The target is a bacterial P-II family nitrogen regulator.

Target sequence: MKMILTYLPPYRLDRVTRALEHVEGFTGMTVTPARGFGREKLEDDARDVRDQLDDFTPTVRVEAVVSDDRAEAVVQAVLAAAHTGARGDGKIFVLPVEDGVRIKTKARGPRAV

Starting binder: DMRELRALLYDLFQIKFVIWLIQRSIKNEELRKLYKKANDRIEKAFIKILNEKDEKEKEELLKELIKMMEEFIKEFDEKYKKYLKKQ

The two are predicted to dock like this:
Amino acid sequence: MKMILTYLPPYRLDRVTRALEHVEGFTGMTVTPARGFGREKLEDDARDVRDQLDDFTPTVRVEAVVSDDRAEAVVQAVLAAAHTGARGDGKIFVLPVEDGVRIKTKARGPRAV
Amino acid sequence: DMRELRALLYDLFQIKFVIWLIQRSIKNEELRKLYKKANDRIEKAFIKILNEKDEKEKEELLKELIKMMEEFIKEFDEKYKKYLKKQ
Repeated sequence: MKMILTYLPPYRLDRVTRALEHVEGFTGMTVTPARGFGREKLEDDARDVRDQLDDFTPTVRVEAVVSDDRAEAVVQAVLAAAHTGARGDGKIFVLPVEDGVRIKTKARGPRAV
Repeated sequence: DMRELRALLYDLFQIKFVIWLIQRSIKNEELRKLYKKANDRIEKAFIKILNEKDEKEKEELLKELIKMMEEFIKEFDEKYKKYLKKQ
């Protein structure tokens, strides 16, 4: 199993959600509003980063756990829906999930997704 | 004051998140189209602010975005209340 962990600007959430609804094997996701702080460092002075980022910015965190064979399809769907090439498009992380348990049925492993 | 405007913008984005949840859950096409149009406008306005380097112009753009978001929230609320009365 994999967790697809995504950070997006809030205005990309609806587009990403609609894209994910059409992915085979996608069963659900959890969305958390948040504030992000990031510092983009080039070889330049950090003062330029502070002028652009100002403390924290609105963001959303999207979490989806999928089977291993679905992970790349989910990543590509998020990427296609969110990518513009501009700053602030967000990030996708793919994390291994060792085990899962569906509380209602007590099902374990892939059947818990 | 930019600090106050940013704090207000954050609050408006939290309200917008709640509106996103509502329009998703009720599956009303009119409310979904209203959300989509506003979301596209807000994205363009926010990106313009991110790219603006003149602090005075950035402040004016931020005020415009706040007004746009407040108008959207009001319009959505009015249409949503009408939807609820017809249930």

Every structure and every verdict on binding given here is computed by a model; none has been measured.

### Mutant 1: Y10E and N39F

The first mutant carries two substitutions. Y10E, in the binder's helix 1, replaces an aromatic side chain with a negatively charged one. N39F, in helix 2, replaces a small polar side chain with a large aromatic one. The model does not place the starting binder on the target with any certainty, so what Tyr10 and Asn39 touch cannot be stated.

Taken together, Y10E and N39F are likely a setback, and a plain one; the starting design remains the incumbent. The mutant is not placed reliably either, so no contacts explain the result. At most, one may infer that a charge at 10, an aromatic ring at 39, or both suit the complex poorly.

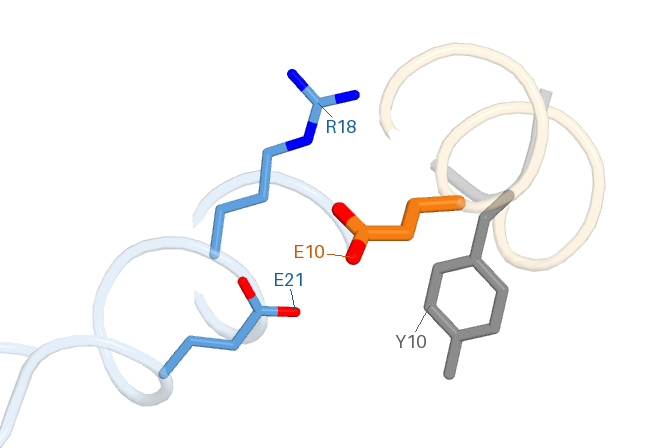
Y10E in close-up, with the old side chain in gray, the new one in orange and the target's Arg18 and Glu21 in blue; the old binder is laid onto the new pose. The close-ups each come from a single predicted structure, whose polar contacts are dashed; the discussion ignores those that don't recur across predictions.

### Mutant 2: E43A

Glu43 lies in the binder's helix 2. E43A removes its negative charge and most of its length, leaving a small methyl group. Since the incumbent is still the starting design, there is no dependable account of what Glu43 touches.

By the model's reckoning, the E43A variant is a weaker binder than the running best, by a plain margin, and Glu43 stays. The alanine has no trustworthy contacts. As this is a single substitution, the predicted loss belongs to it alone, and the lost charge is a plausible cause, though no pose confirms it.

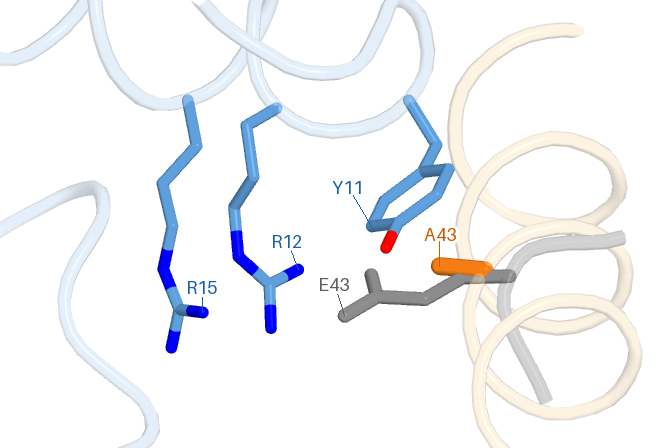
E43A in close-up, with the target's Tyr11, Arg12 and Arg15.

### Mutant 3: K36R

Lys36 is also in helix 2, and its contacts in the incumbent are again unknown. K36R keeps the positive charge but exchanges lysine's single amine for arginine's broader, flat guanidinium group.

Outcome of K36R: it is predicted to stabilize the complex with the target, plainly so. Arg36 is carried forward, and the model now offers a pose that can be read. In it, Arg36 forms a salt bridge with the target's Asp14 and lies against the target's Arg18, whose like charge is close by. The probable reason is that arginine can pair with the acid while its flat group rests against the neighboring side chain, which may outweigh the repulsion.

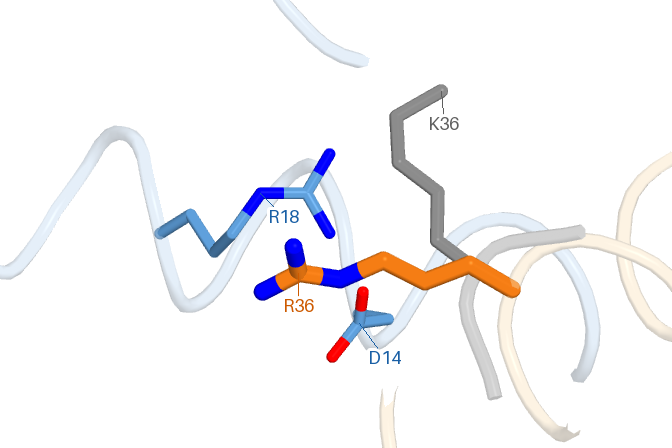
K36R in close-up, beside the target's Asp14 and Arg18.

### Mutant 4: R24Q and R36Y

Here two arginines are replaced. Arg24, in helix 1, forms a salt bridge with the target's Glu21, and R24Q leaves a polar but uncharged side chain. R36Y puts an aromatic ring where Arg36 pairs with the target's Asp14 and packs against Arg18.

Change: R24Q with R36Y. Predicted effect on the binder's hold on the target: looser, by a large margin. Arg24 and Arg36 both stay in the incumbent. The mutant has no pose worth reading. Both substitutions remove a positive charge that faces a target acid, which probably contributes, but the pair cannot show how the loss divides between them.

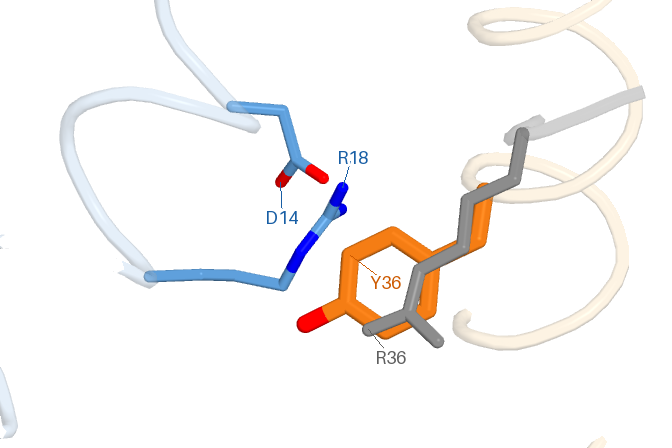
R36Y in close-up, with the target's Asp14 and Arg18.

### Mutant 5: V18E and F46A

Val18, in helix 1, has no lasting contact with the target, and V18E gives that position a negative charge. Phe46, in helix 2, packs against the target's Tyr11, and F46A cuts its aromatic ring back to a methyl group.

Applied to this binder, V18E and F46A together are predicted to be beneficial for binding the target, and plainly so. Both are carried forward. Glu18 still has no steady partner on the target, while Ala46 keeps touching Tyr11 despite its small size. This suggests that a bulky ring is not needed at 46, but the contacts do not explain the gain or say which substitution brings it.

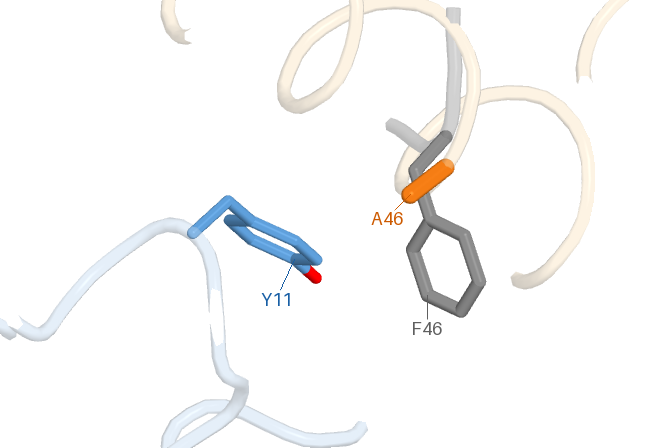
F46A in close-up, against the target's Tyr11.

### Mutant 6: E43A and L65Q

E43A returns, now in a binder whose pose can be read. Glu43 packs against the target's Tyr11 and forms salt bridges with its Arg12 and Arg15. Its companion, L65Q, swaps a greasy side chain for a polar one in helix 3, where Leu65 has no steady contact with the target.

The combination of E43A and L65Q is likely a setback, and a large one, so the incumbent keeps Glu43 and Leu65. No reliable pose remains. Losing the charge that faces two arginines is a reasonable part of the explanation, but L65Q may also do harm, perhaps within the binder itself, and this mutant cannot separate the two.

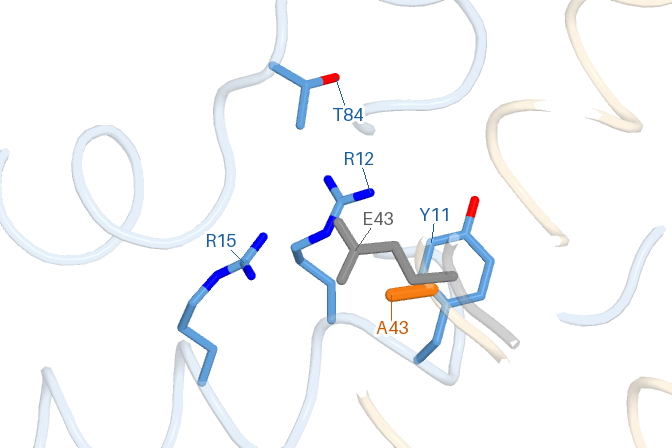
E43A in close-up, with the variant laid onto the earlier design's pose and the target's Tyr11, Arg12, Arg15 and Thr84 drawn.

### Mutant 7: K53V

Lys53 sits in a loop of the binder, at the margin of the interface, where it only grazes the target's Arg47. K53V replaces its long, charged side chain with a short, greasy one.

By the model's reckoning, the K53V variant is a far weaker binder than the running best, and Lys53 stays. Val53 has no pose that can be trusted. The old contact does not account for so large a loss: it was slight, and it set two positive charges near each other. The cause remains open.

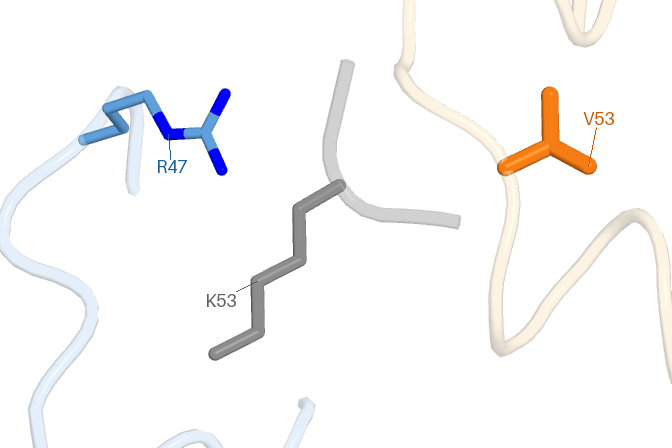
K53V in close-up near the target's Arg47, with the variant laid onto the earlier design's pose.

### Mutant 8: F17I and E43Y

Phe17, in helix 1, packs against the target's Leu13, Val31 and Pro33, a greasy patch. F17I keeps the greasy character but loses the aromatic ring. E43Y puts a ring in place of the acid that touches Tyr11 and pairs with Arg12 and Arg15 on the target.

Outcome of F17I with E43Y: the pair is predicted to destabilize the complex with the target, strongly. Phe17 and Glu43 remain in the incumbent. The mutant gives no dependable contacts. The lost charge at 43 and the poorer filling of the patch at 17 are both plausible causes, and neither can be singled out.

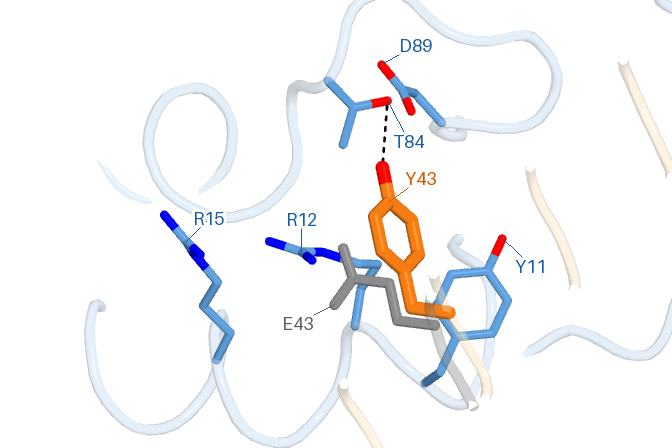
E43Y in close-up, with the target's Tyr11, Arg12, Arg15, Thr84 and Asp89.

### Mutant 9: K16L

Lys16, in helix 1, comes only lightly against the target's Pro10 and Tyr11. K16L replaces its charged chain with a greasy one.

Change: K16L. Predicted effect on the binder's hold on the target: tighter, by a plain margin. Leu16 is carried forward. The new side chain makes no steady contact of its own, but the binder's Ile42, in helix 2, now packs against the target's Tyr11. The benefit may therefore be indirect, since Leu16 itself shows nothing at the interface that would explain it.

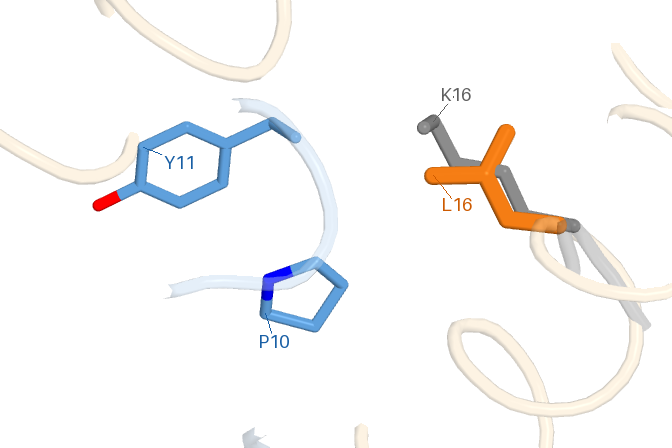
K16L in close-up, with the target's Pro10 and Tyr11.

### Mutant 10: W20M and R36Y

Trp20, in helix 1, packs against the target's Leu13, Asp14 and Thr17 and hydrogen-bonds to Asp14. W20M substitutes a flexible, greasy side chain that lacks the ring and its polar group. R36Y again replaces the arginine that pairs with Asp14 and rests on Arg18.

Applied to this binder, W20M and R36Y together are predicted to be strongly detrimental to binding the target, and the incumbent stands. Met20 still covers Leu13 and Asp14, but its contact with Thr17 and the hydrogen bond are gone. Tyr36 still lies on Arg18, without the salt bridge. The binder's Gln23 gains a hydrogen bond to Asp14, which evidently does not make up the difference. The likely reason is that Asp14 loses two polar partners at once.

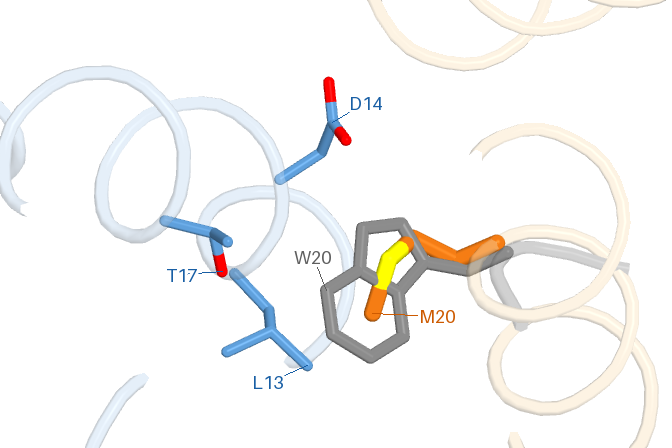
W20M in close-up, with the target's Leu13, Asp14 and Thr17.

### Mutant 11: E43L and E55D

E43L trades the acid facing the target's Arg12 and Arg15 for a greasy side chain of similar size. E55D, in helix 3, shortens an acid that only skims the target's Arg47.

The pairing of E43L and E55D is likely a setback, again a large one; Glu43 and Glu55 stay. Leu43 still packs against Tyr11, Arg12 and Arg15, but it cannot form salt bridges, and Asp55 stays as peripheral as Glu55 was. Elsewhere, the binder's Ile47 gains packing on the target's Thr84, while Tyr10 leaves Arg35 and Arg36 loses its salt bridge with Asp14. It seems that contact without charge is a poor exchange beside two arginines, though E55D may share the blame.

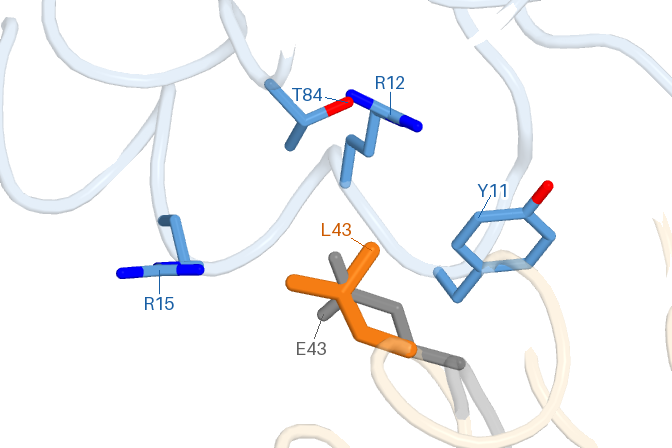
E43L in close-up, with the target's Tyr11, Arg12, Arg15 and Thr84.

### Mutant 12: F13W and Q23M

Phe13, in helix 1, packs against the target's Pro10, Tyr11 and Pro58, and F13W enlarges its aromatic surface. Gln23, in the same helix, makes only glancing contact with the target's Asp14, and Q23M turns it from polar to greasy.

By the model's reckoning, the variant with F13W and Q23M is a stronger binder than the running best, by a plain margin. Both substitutions are carried forward. Trp13 covers the same three residues as Phe13, Met23 remains at the edge of Asp14, and Ile42 gives up its packing on Tyr11. A larger ring over two prolines and a tyrosine is a sensible source of the gain, but the contribution of Q23M is not isolated.

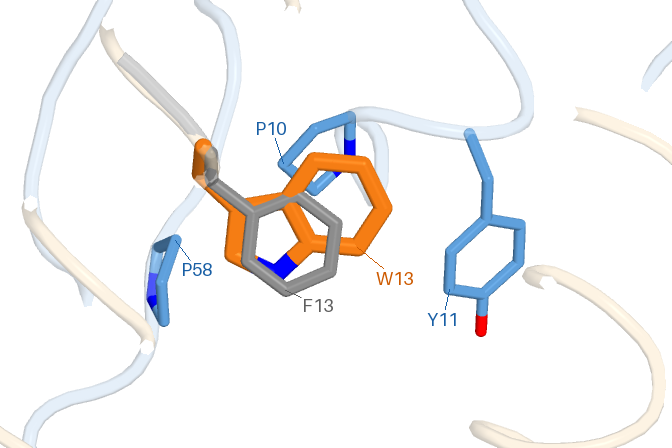
F13W in close-up, with the target's Pro10, Tyr11 and Pro58.

### Mutant 13: R3K and I47E

Arg3, near the start of helix 1, packs against the target's Asp54, and R3K preserves its positive charge. Ile47, in helix 2, lightly meets the target's Tyr11 and Arg12, and I47E introduces an acid there.

Outcome of R3K with I47E: the pair is predicted to leave the complex with the target about unchanged, so the incumbent keeps Arg3 and Ile47. Lys3 still packs on Asp54, and Glu47 gains a salt bridge with Arg12. The new bridge brings no visible net benefit, perhaps because Glu43 already pairs with the same arginine.

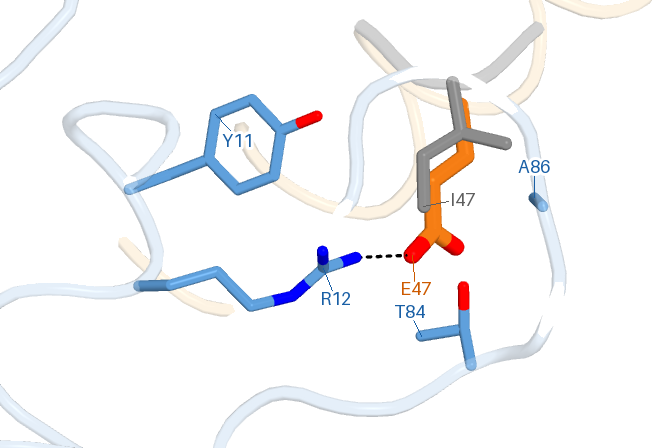
I47E in close-up, with the target's Tyr11, Arg12, Thr84 and Ala86.

### Mutant 14: R36I and A46R

R36I replaces the arginine between the target's Asp14 and Arg18 with a greasy, branched side chain. A46R puts a long, positively charged chain where the small Ala46 rests against the target's Tyr11.

Change: R36I with A46R. Predicted effect on the binder's hold on the target: much looser. Arg36 and Ala46 stay in the incumbent. Ile36 scarcely meets Asp14 and no longer packs on Arg18, whereas Arg46 still packs on Tyr11. The contacts point to the lost charge pairing at 36 as the likelier cause, without clearing A46R.

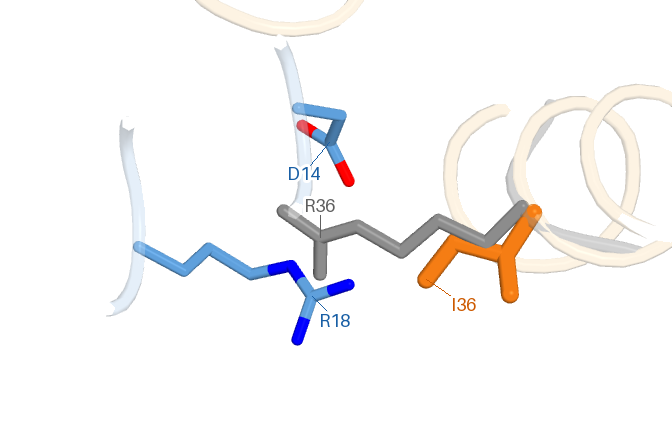
R36I in close-up, with the target's Asp14 and Arg18.

### Mutant 15: R6K and E43A

Arg6, in helix 1, forms a salt bridge with the target's Asp55, and R6K keeps the charge that makes it possible. E43A once more removes the acid that touches Tyr11 and pairs with Arg12 and Arg15.

Applied to this binder, R6K and E43A together are predicted to be neutral for binding the target, and the incumbent is retained. Lys6 keeps the bridge to Asp55. Ala43 keeps only the contact with Tyr11, on which Ile47 now packs as well. That added packing may offset the lost salt bridges, so Glu43 looks less indispensable here than in the earlier backgrounds.

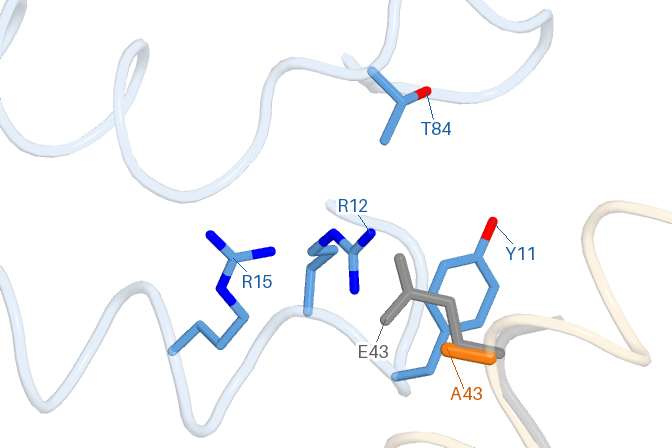
E43A in close-up, with the target's Tyr11, Arg12, Arg15 and Thr84.

### Mutant 16: R6Y and Q14W

R6Y takes away the positive charge that pairs with the target's Asp55 and supplies an aromatic ring. Q14W, also in helix 1, replaces a polar side chain that just reaches the target's Pro33 with a large aromatic one.

Together, R6Y and Q14W are likely a setback, of plain size, and the incumbent holds. Tyr6 loses the salt bridge and only brushes Asp54, while Trp14 does pack on Pro33. The extra aromatic contact apparently does not repay the lost charge pairing, although Q14W could carry a cost of its own.

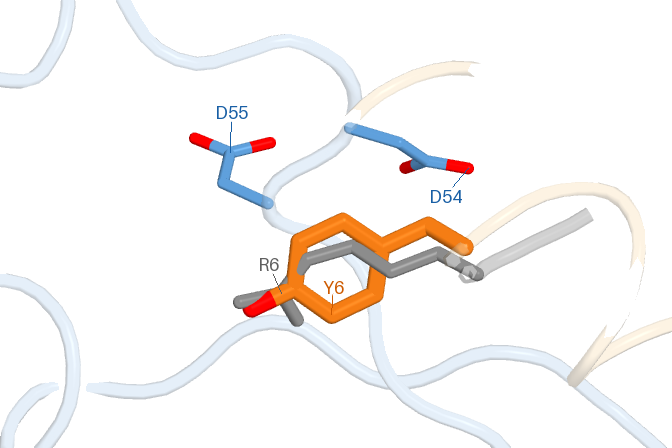
R6Y in close-up, with the target's Asp54 and Asp55.

### The resulting design and what the target favors

The last incumbent is the best design overall. It combines K36R, V18E, F46A, K16L, F13W and Q23M, and it is predicted to bind far better than the starting binder.

Final binder: DMRELRALLYDLWQILFEIWLIMRSIKNEELRKLYRKANDRIEKAAIKILNEKDEKEKEELLKELIKMMEEFIKEFDEKYKKYLKKQ

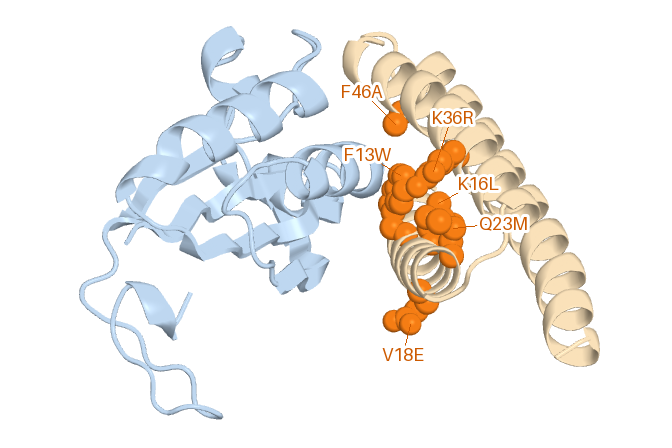
The whole final complex, with the target in pale blue, the binder in pale orange and the side chains that differ from the start shown as orange spheres.

The predictions favor a binder that lays two helices against the target and matches its charges. The clearest need is a positive side chain facing the target's Asp14. At binder position 36, arginine is preferred to lysine, and every mutant with tyrosine or isoleucine there fares much worse, though always alongside a second substitution. Positive charge also appears to suit positions 6 and 24, opposite Asp55 and Glu21. Lysine seems acceptable at 6 and, opposite Asp54, at 3.

Between these charges, the target offers a greasy and aromatic surface. Large aromatic residues at 13, 17 and 20 cover Pro10, Tyr11, Leu13, Val31, Pro33 and Pro58, and Trp20 also bonds to Asp14. Trimming the rings at 17 and 20 coincides with large predicted losses, never in isolation. Position 46, by contrast, accepts a small alanine against Tyr11.

An acid at 43 suits Arg12 and Arg15. Tyrosine and leucine there accompany large losses; alanine is worse alone in the starting design, yet neutral beside R6K in the final background. The preference is real in the model but depends on context.

What the predictions advise against is giving up a charge pair for greasy or aromatic contact alone. They also caution against judging a position only by its contacts: K16L helps and K53V hurts, and neither result is explained by what the side chain itself touches.